Interviewer: A tyrosine sits on a loop of clytin, beside helices rich in charged residues. That patch on this photoprotein from Clytia gregaria is the site for a 66-residue minibinder.

The target sequence is: VKLRPNFDNPKWVNRHKFMFNFLDINGDGKITLDEIVSKASDDICAKLGATPEQTKRHQDAVEAFFKKIGMDYGKEVEFPAFVDGWKELANYDLKLWSQNKKSLIRDWGEAVFDIFDKDGSGSISLDEWKAYGRISGICSSDEDAEKTFKHCDLDNSGKLDVDEMTRQHLGFWYTLDPNADGLYGNFVP

The starting binder, our first lead, is: MYKEIIKIIDEIMLEILKIYAELRKRGGKEDLALAAVYASLNRKMRRLYSIVEKELEAEEEAEEEQ

Here is the predicted structure of the unmutated complex.
């Protein structure tokens, strides 16, 4: 299904305001790429037991993603610029998706899955996702992590598929697809 | 030659991350303090990478417009 952006809907703006506040750990209204790479990659990857190669891969994906939003090292970004940058990222990634090319959000998802995917299957278990949710903080509870699995249409295998996760994230973050609502349970509105 | 510089930066970042990972695994008080130093070094290298990458992109765009 081809999705269209819905940047004018206040729900879309509010969802990204929640994420800005989540990333703004010290609450000063400003975020930097330095903080995101440190928290979202160095610390999280270490707690998950990622190899140095997996950590670098994750750093590369995170950096590319947030640079497309307009962030950079040593640059303080406030919410209005952040949300405008999400529009640029969404347009960029949706174009790649329409061309059957790997989007930045897909590449980041693959980097996360790679940390868990010891057998190369391209999927992760519910327990692995719960661990990621606890360590990253993107799920407020194991119950919210379980709702992500329900949402991402598990093939009765008990495994989260990177393809379906990507589709859900496109709908949730870029286009405000109602079918993607509740991707992270009640934590991210 | 920006591509060659990027390759060297990538290699240095991976070496830094190898040391960082070992220090985090050891987990002692002094090990974690040193791990923070290596994390800071990695971020400086990523900033250098970003600067060089922007120069490469600008060079490639100028060549395409010719």
């Amino acid at each position: 299904v081809k999705l269209r952006p819905n940047f004018d809907n206040p729900k879309w703006v509010n969802r990204h305001k929640f994420m800005f506040n989540f990333l703004d750990i010290n609450g000063d209204g400003k975020i930097t790429l330095d903080e995101i790479v440190s928290k979202a990659s160095d610390d999280i990857c270490a707690k998950l037991g990622a190899t140095p190669e997996q950590t670098k891969r994750h750093q590369d994906a995170v950096e590319a993603f947030f640079k497309k939003i307009g962030m950079d090292y040593g640059k303080e970004v406030e919410f209005p610029a952040f949300v405008d940058g999400w529009k640029e990222l969404a347009n960029y990634d949706l174009k790649l998706w329409s061309q059957n090319k790997k989007s930045l959000i897909r590449d980041w998802g693959e980097a996360v899955f790679d940390i868990f995917d010891k057998d190369g299957s391209g999927s992760i278990s519910l327990d692995e996702w719960k661990a990621y949710g606890r360590i990253s903080g993107i799920c407020s509870s194991d119950e919210d992590a379980e709702k992500t699995f329900k949402h991402c249409d598990l093939d009765n295998s008990g495994k989260l598929d990177v393809d379906e996760m990507t589709r859900q994230h496109l709908g949730f973050w870029y286009t405000l697809d109602p079918n993607a609502d509740g991707l992270y349970g009640n934590f991210v509105p | 030659m920006y591509k060659e510089i990027i390759k060297i930066i990538d290699e240095i970042m991976l070496e830094i991350l190898k040391i960082y990972a070992e220090l985090r695994k050891r987990g002692g008080k002094e090990d974690l303090a040193l791990a923070a130093v290596y994390a800071s070094l990695n971020r400086k290298m990523r900033r250098l990478y970003s600067i060089v990458e922007k120069e490469l992109e600008a060079e490639e765009e100028a060549e395409e417009e010719q």

What are the comparisons based on?

Designer: Every structure and every verdict on binding is a prediction from a modelled interface, not a measurement.

Interviewer: The first candidate carries R47L, on the binder's second helix. Would binding suffer?

Designer: No, it is predicted to hold steady, and the starting design remains the current lead. Binder R47 rests against that loop tyrosine, target Y73. The leucine variant cannot be placed reliably, so its contacts don't explain why the mutation is tolerated.

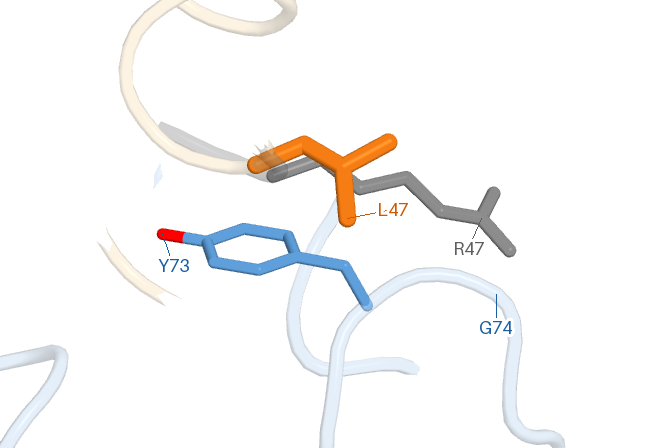
R47L beside target Y73 and G74, with the old side chain gray, the new one orange and target residues blue. The close-ups each come from a single predicted structure, whose polar contacts are dashed; the text follows the consensus of the predictions, so the two can differ.

Interviewer: Compare R46N, one position earlier, with the current lead. Which binds more tightly?

Designer: The lead does, by prediction. Binder R46 lies against target Q59 and Y73, hydrogen bonds to both, and forms salt bridges with target D60 and E63. Asparagine is short and neutral, so it probably cannot span that group, though the variant's pose is uncertain.

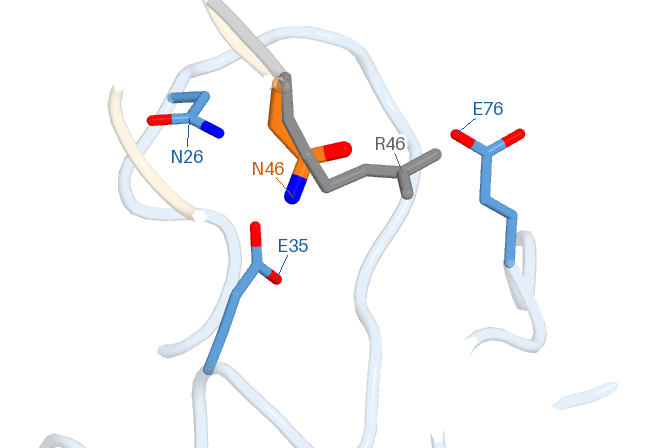
R46N with target N26, E35 and E76, the old binder overlaid on the new pose.

Interviewer: What does L32K do to the interaction?

Designer: Nothing notable in the prediction, so it is not kept. Neither side chain at this second-helix position makes steady contact with clytin. There are shifts elsewhere, including a salt bridge from binder R47 to target D34, but they bring no clear advantage.

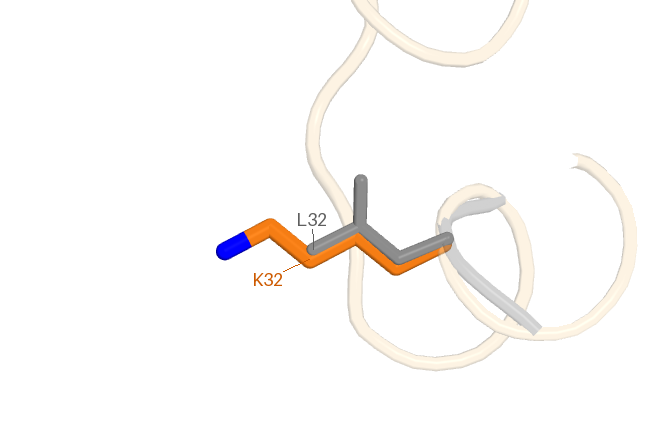
L32K, with no target residue near enough to draw.

Interviewer: My colleague thinks L14Q binds more poorly than the current lead. Is that true?

Designer: Yes, the prediction agrees. L14, on the binder's first helix, sits against target P52 and E53. Leucine suits the nonpolar proline ring, and a polar amide plausibly covers it less well. The glutamine variant has no dependable pose to confirm that.

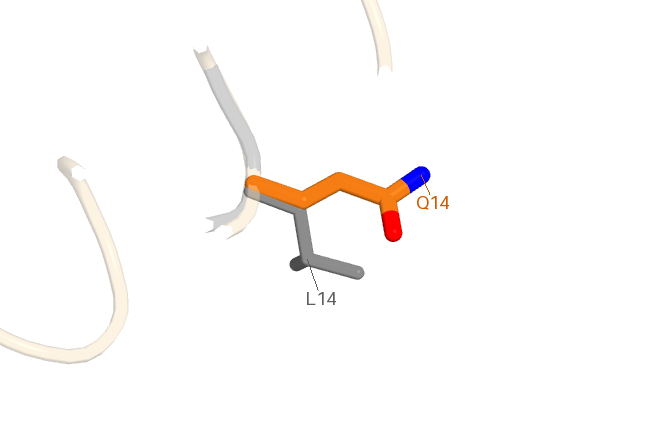
L14Q, the old binder overlaid on the new pose, with no target residue in drawing range.

Interviewer: If Y20M were made in the first helix, would binding suffer?

Designer: No, predicted binding actually improves, and this becomes the current lead. The tyrosine only grazes target D42 and A46, and methionine only grazes D42. Elsewhere, binder R24 gains a salt bridge to target D42, and binder K18 gains one to target E53. Against that, binder R43 loses its hydrogen bond to target S38, and binder D10 comes near the like charge of target D60. A slimmer, flexible side chain may let its neighbours settle better.

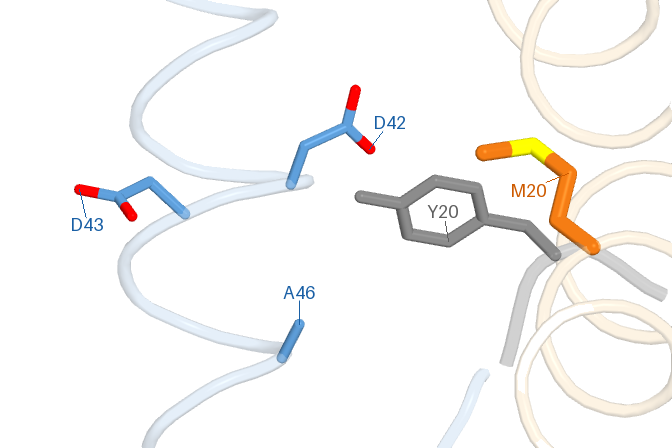
Y20M with target D42, D43 and A46.

Interviewer: Which binds more tightly, that new lead or a candidate adding A58E?

Designer: Neither; they look equivalent in the models, so alanine stays. Position 58, late in the binder's second helix, has no lasting target contact with either residue. Binder R46 gains a hydrogen bond to target Y73, while the K18 salt bridge and a hydrogen bond from binder N42 to target Q59 drop out.

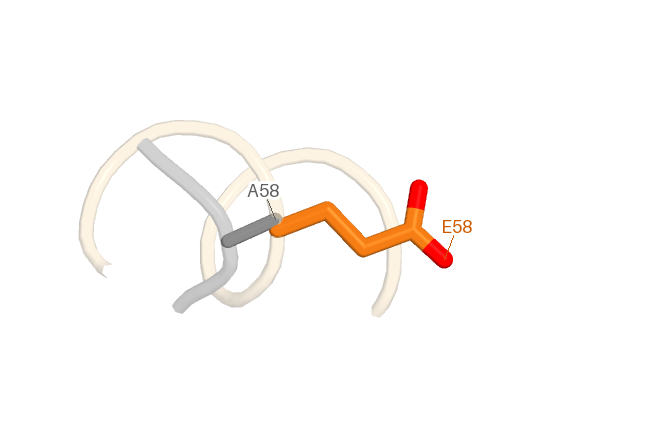
A58E, with no target residue close enough to show.

Interviewer: Tell me what D10E does to the interaction.

Designer: It is predicted to loosen it greatly. D10, on the binder's first helix, presses against target K56 and forms a salt bridge with it. Glutamate keeps the charge and adds one carbon, which suggests that reach and geometry matter here. That is an inference, as the variant has no reliable placement.

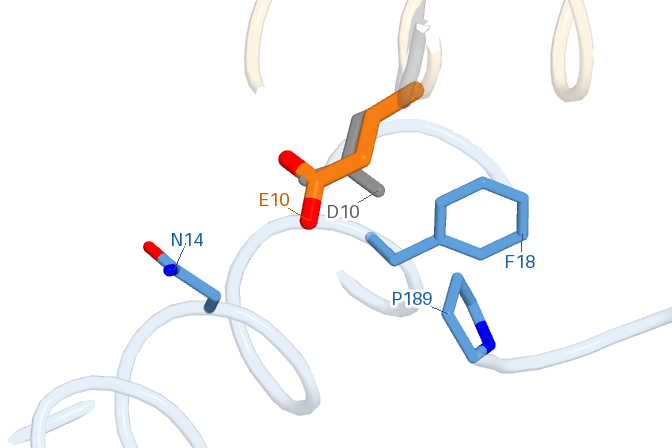
D10E with target N14, F18 and P189, the old binder superimposed on the new pose.

Interviewer: My colleague expects R46Y to bind more poorly than the current lead. Do you agree?

Designer: Yes, far more poorly, according to the prediction. In this lead, binder R46 still bridges to target D60 and E63, hydrogen bonds to target Q59 and touches target Y73. Tyrosine can hydrogen bond, but offers the two acids no positive charge, which is a likely cost. Its own contacts are uncertain.

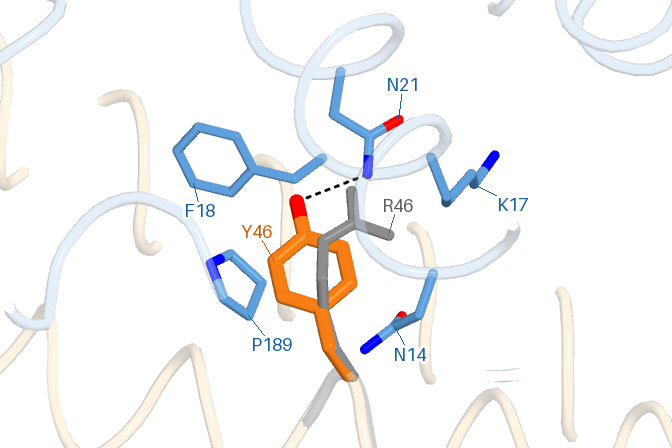
R46Y with target N14, K17, F18, N21 and P189, the old binder superimposed on the new pose.

Interviewer: And would binding suffer with R46W?

Designer: Yes, the computed loss is large. Tryptophan offers a broad ring surface, yet no trustworthy pose emerges to replace the arginine's network. Asparagine, tyrosine and tryptophan differ widely in size, and all lack a positive charge on a long, flexible arm. That seems to be what target D60 and E63 call for.

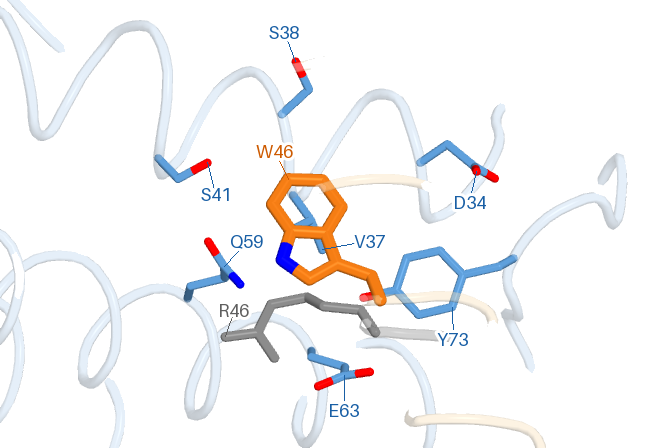
R46W among target D34, V37, S38, S41, Q59, E63 and Y73.

Interviewer: Set A39K against the current lead. Which holds clytin more tightly?

Designer: Neither is predicted to have the edge, so the lead stands. On the binder's second helix, A39 just brushes target D42, whereas lysine lies against it and forms a salt bridge. However, the binder's K18 salt bridge and N42 hydrogen bond disappear. The changes may cancel, and an exposed ion pair often adds little because water already satisfies both charges.

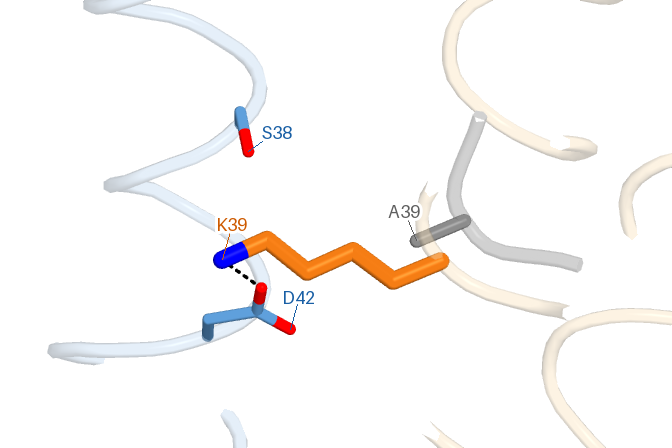
A39K with target S38 and D42.

Interviewer: What is the effect of A21H?

Designer: It tightens the modelled interaction and joins Y20M in the current lead. A21, on the binder's first helix, makes only glancing contact with target P52, while histidine settles against it. A ring covering more of the proline is a plausible reason.

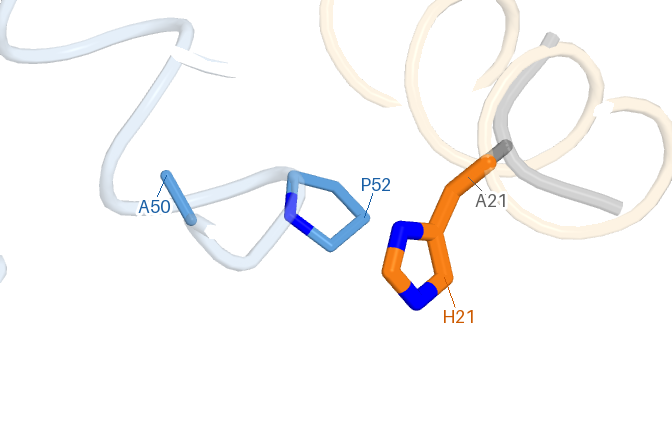
A21H with target A50 and P52.

Interviewer: My colleague suspects that adding Y49R weakens binding. What is your opinion?

Designer: No, it is predicted to bind more strongly, and it is carried forward. Both side chains at this second-helix position only skim target E63. Binder R46 gains contact with target V37, while binder N42 loses its hydrogen bond to target Q59. A positive charge may suit the acidic surroundings, but R49 shows no salt bridge, so the contacts don't fully explain the gain.

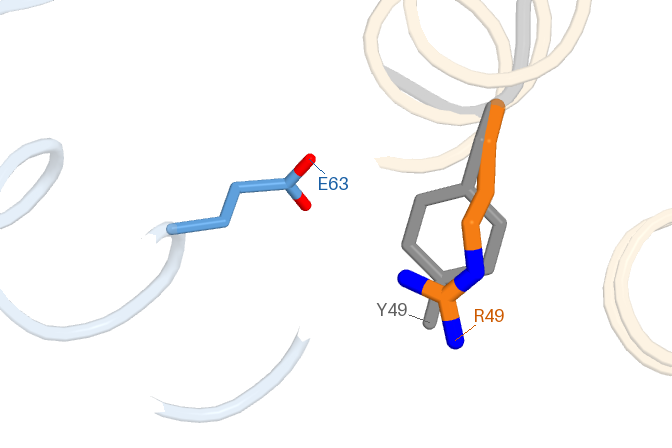
Y49R with target E63.

Interviewer: If H21A now restored the alanine, would binding suffer?

Designer: No, it is expected to hold steady, and the current lead keeps histidine. In this background alanine also sits against target P52, and binder R43 gains a salt bridge to target D34. Histidine's earlier advantage may therefore depend on the rest of the sequence.

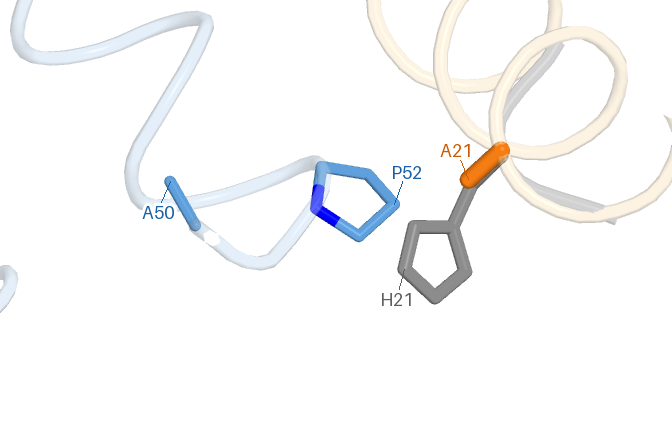
H21A with target A50 and P52.

Interviewer: Between D10Y and the current lead, which binds more tightly?

Designer: The lead, by a wide predicted margin. The mutation replaces the small acid paired with target K56 with a bulky, neutral ring. It removes a negative charge near target D60, but any relief is apparently outweighed. Where the variant sits is unclear.

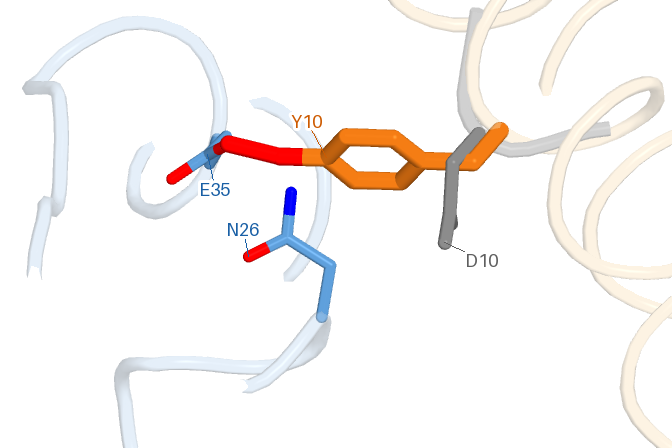
D10Y with target N26 and E35, the old binder laid over the new pose.

Interviewer: What does K18D do to the interaction?

Designer: It loosens it sharply in the prediction. K18, on the binder's first helix, lies along target P52, which aspartate scarcely reaches. Binder L14 also loses its contact with that proline, and binder R46 its contact with target V37. A new salt bridge from binder R43 to target D42 does not make up for this. The likely problems are lost packing and a negative charge near target E53.

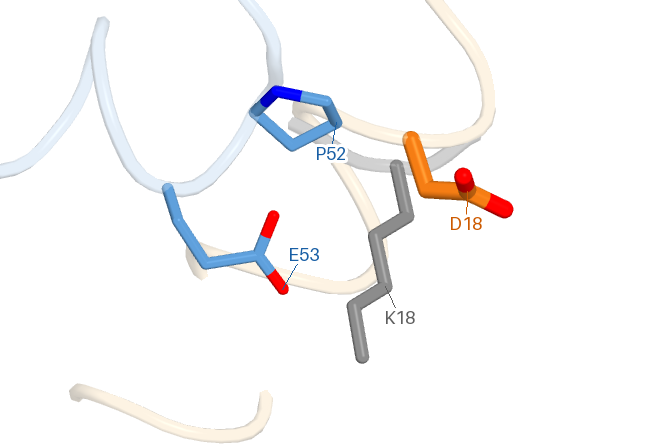
K18D with target P52 and E53.

Interviewer: Is D10Q a poorer binder than the current lead, as my colleague believes?

Designer: Yes, it is computed to be much poorer. Glutamine can hydrogen bond but cannot reproduce the salt bridge to target K56, and its pose is unresolved. Glutamate, tyrosine and glutamine are all longer than aspartate and all fare badly, so the position appears to need a short acid.

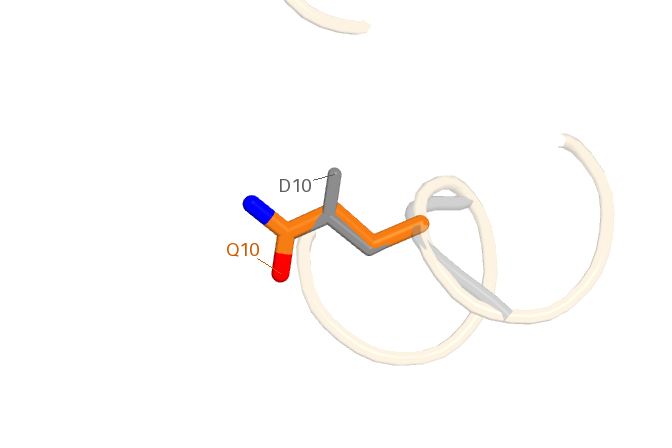
D10Q, the old binder laid over the new pose, with no target residue near enough to show.

Interviewer: Would binding suffer with K18E?

Designer: Yes, predicted binding falls steeply. Glutamate has more reach than aspartate, yet it too fails to stand in for the lysine against target P52. With no convincing pose I can only infer the cause, but repulsion from target E53 would fit both acids.

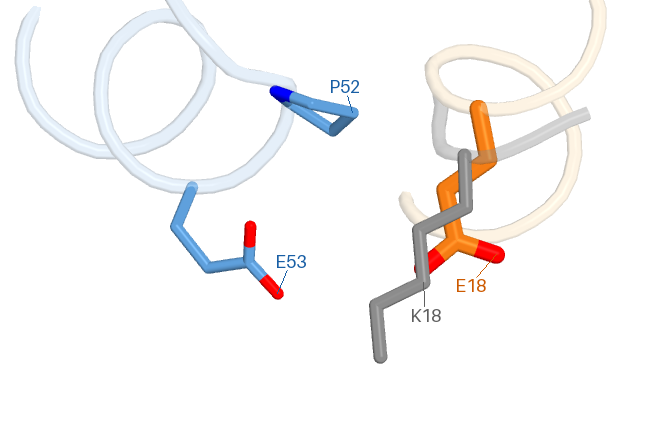
K18E with target P52 and E53.

Interviewer: Which design comes out best overall?

Designer: The one carrying Y20M, A21H and Y49R. It is predicted to bind far better than the start, with moderate confidence in its modelled interface.

Its sequence is: MYKEIIKIIDEIMLEILKIMHELRKRGGKEDLALAAVYASLNRKMRRLRSIVEKELEAEEEAEEEQ

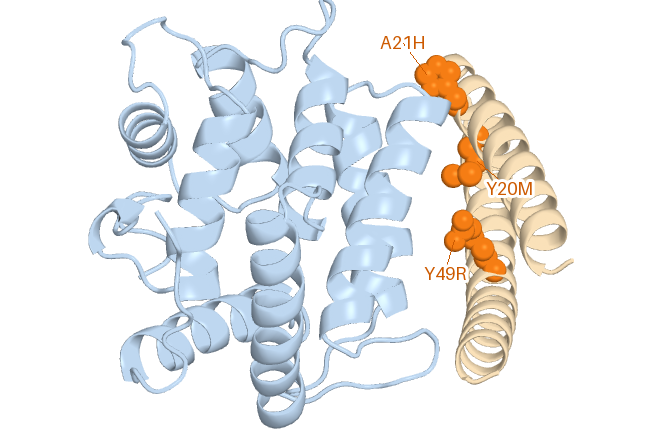
The whole final complex, with clytin pale blue, the binder pale orange and the side chains changed by Y20M, A21H and Y49R as orange spheres.

Interviewer: So what does this target want from a binder?

Designer: On the binder's first helix, the predictions favor aspartate at position 10, paired with target K56. They favor nonpolar packing from binder M13, L14 and L17 over the target stretch from P52 to K56, and lysine at binder position 18 against the proline. Methionine does better than tyrosine at binder position 20, where nearby R24 can pair with target D42. Histidine or alanine serves at binder position 21 in the final background.

On the second helix, they favor arginine at 46, reaching target D60 and E63 while lying against target V37, Q59 and Y73, and arginine over tyrosine at binder position 49. Binder S50, E53 and K54 add polar contacts with target K67 and D72, though no candidate tests them.

The changes to avoid are longer side chains at binder position 10, acids at 18, a polar amide at 14 and neutral replacements at 46. Adding charge at 32, 39 or 58 brings no predicted benefit, even where it creates a salt bridge.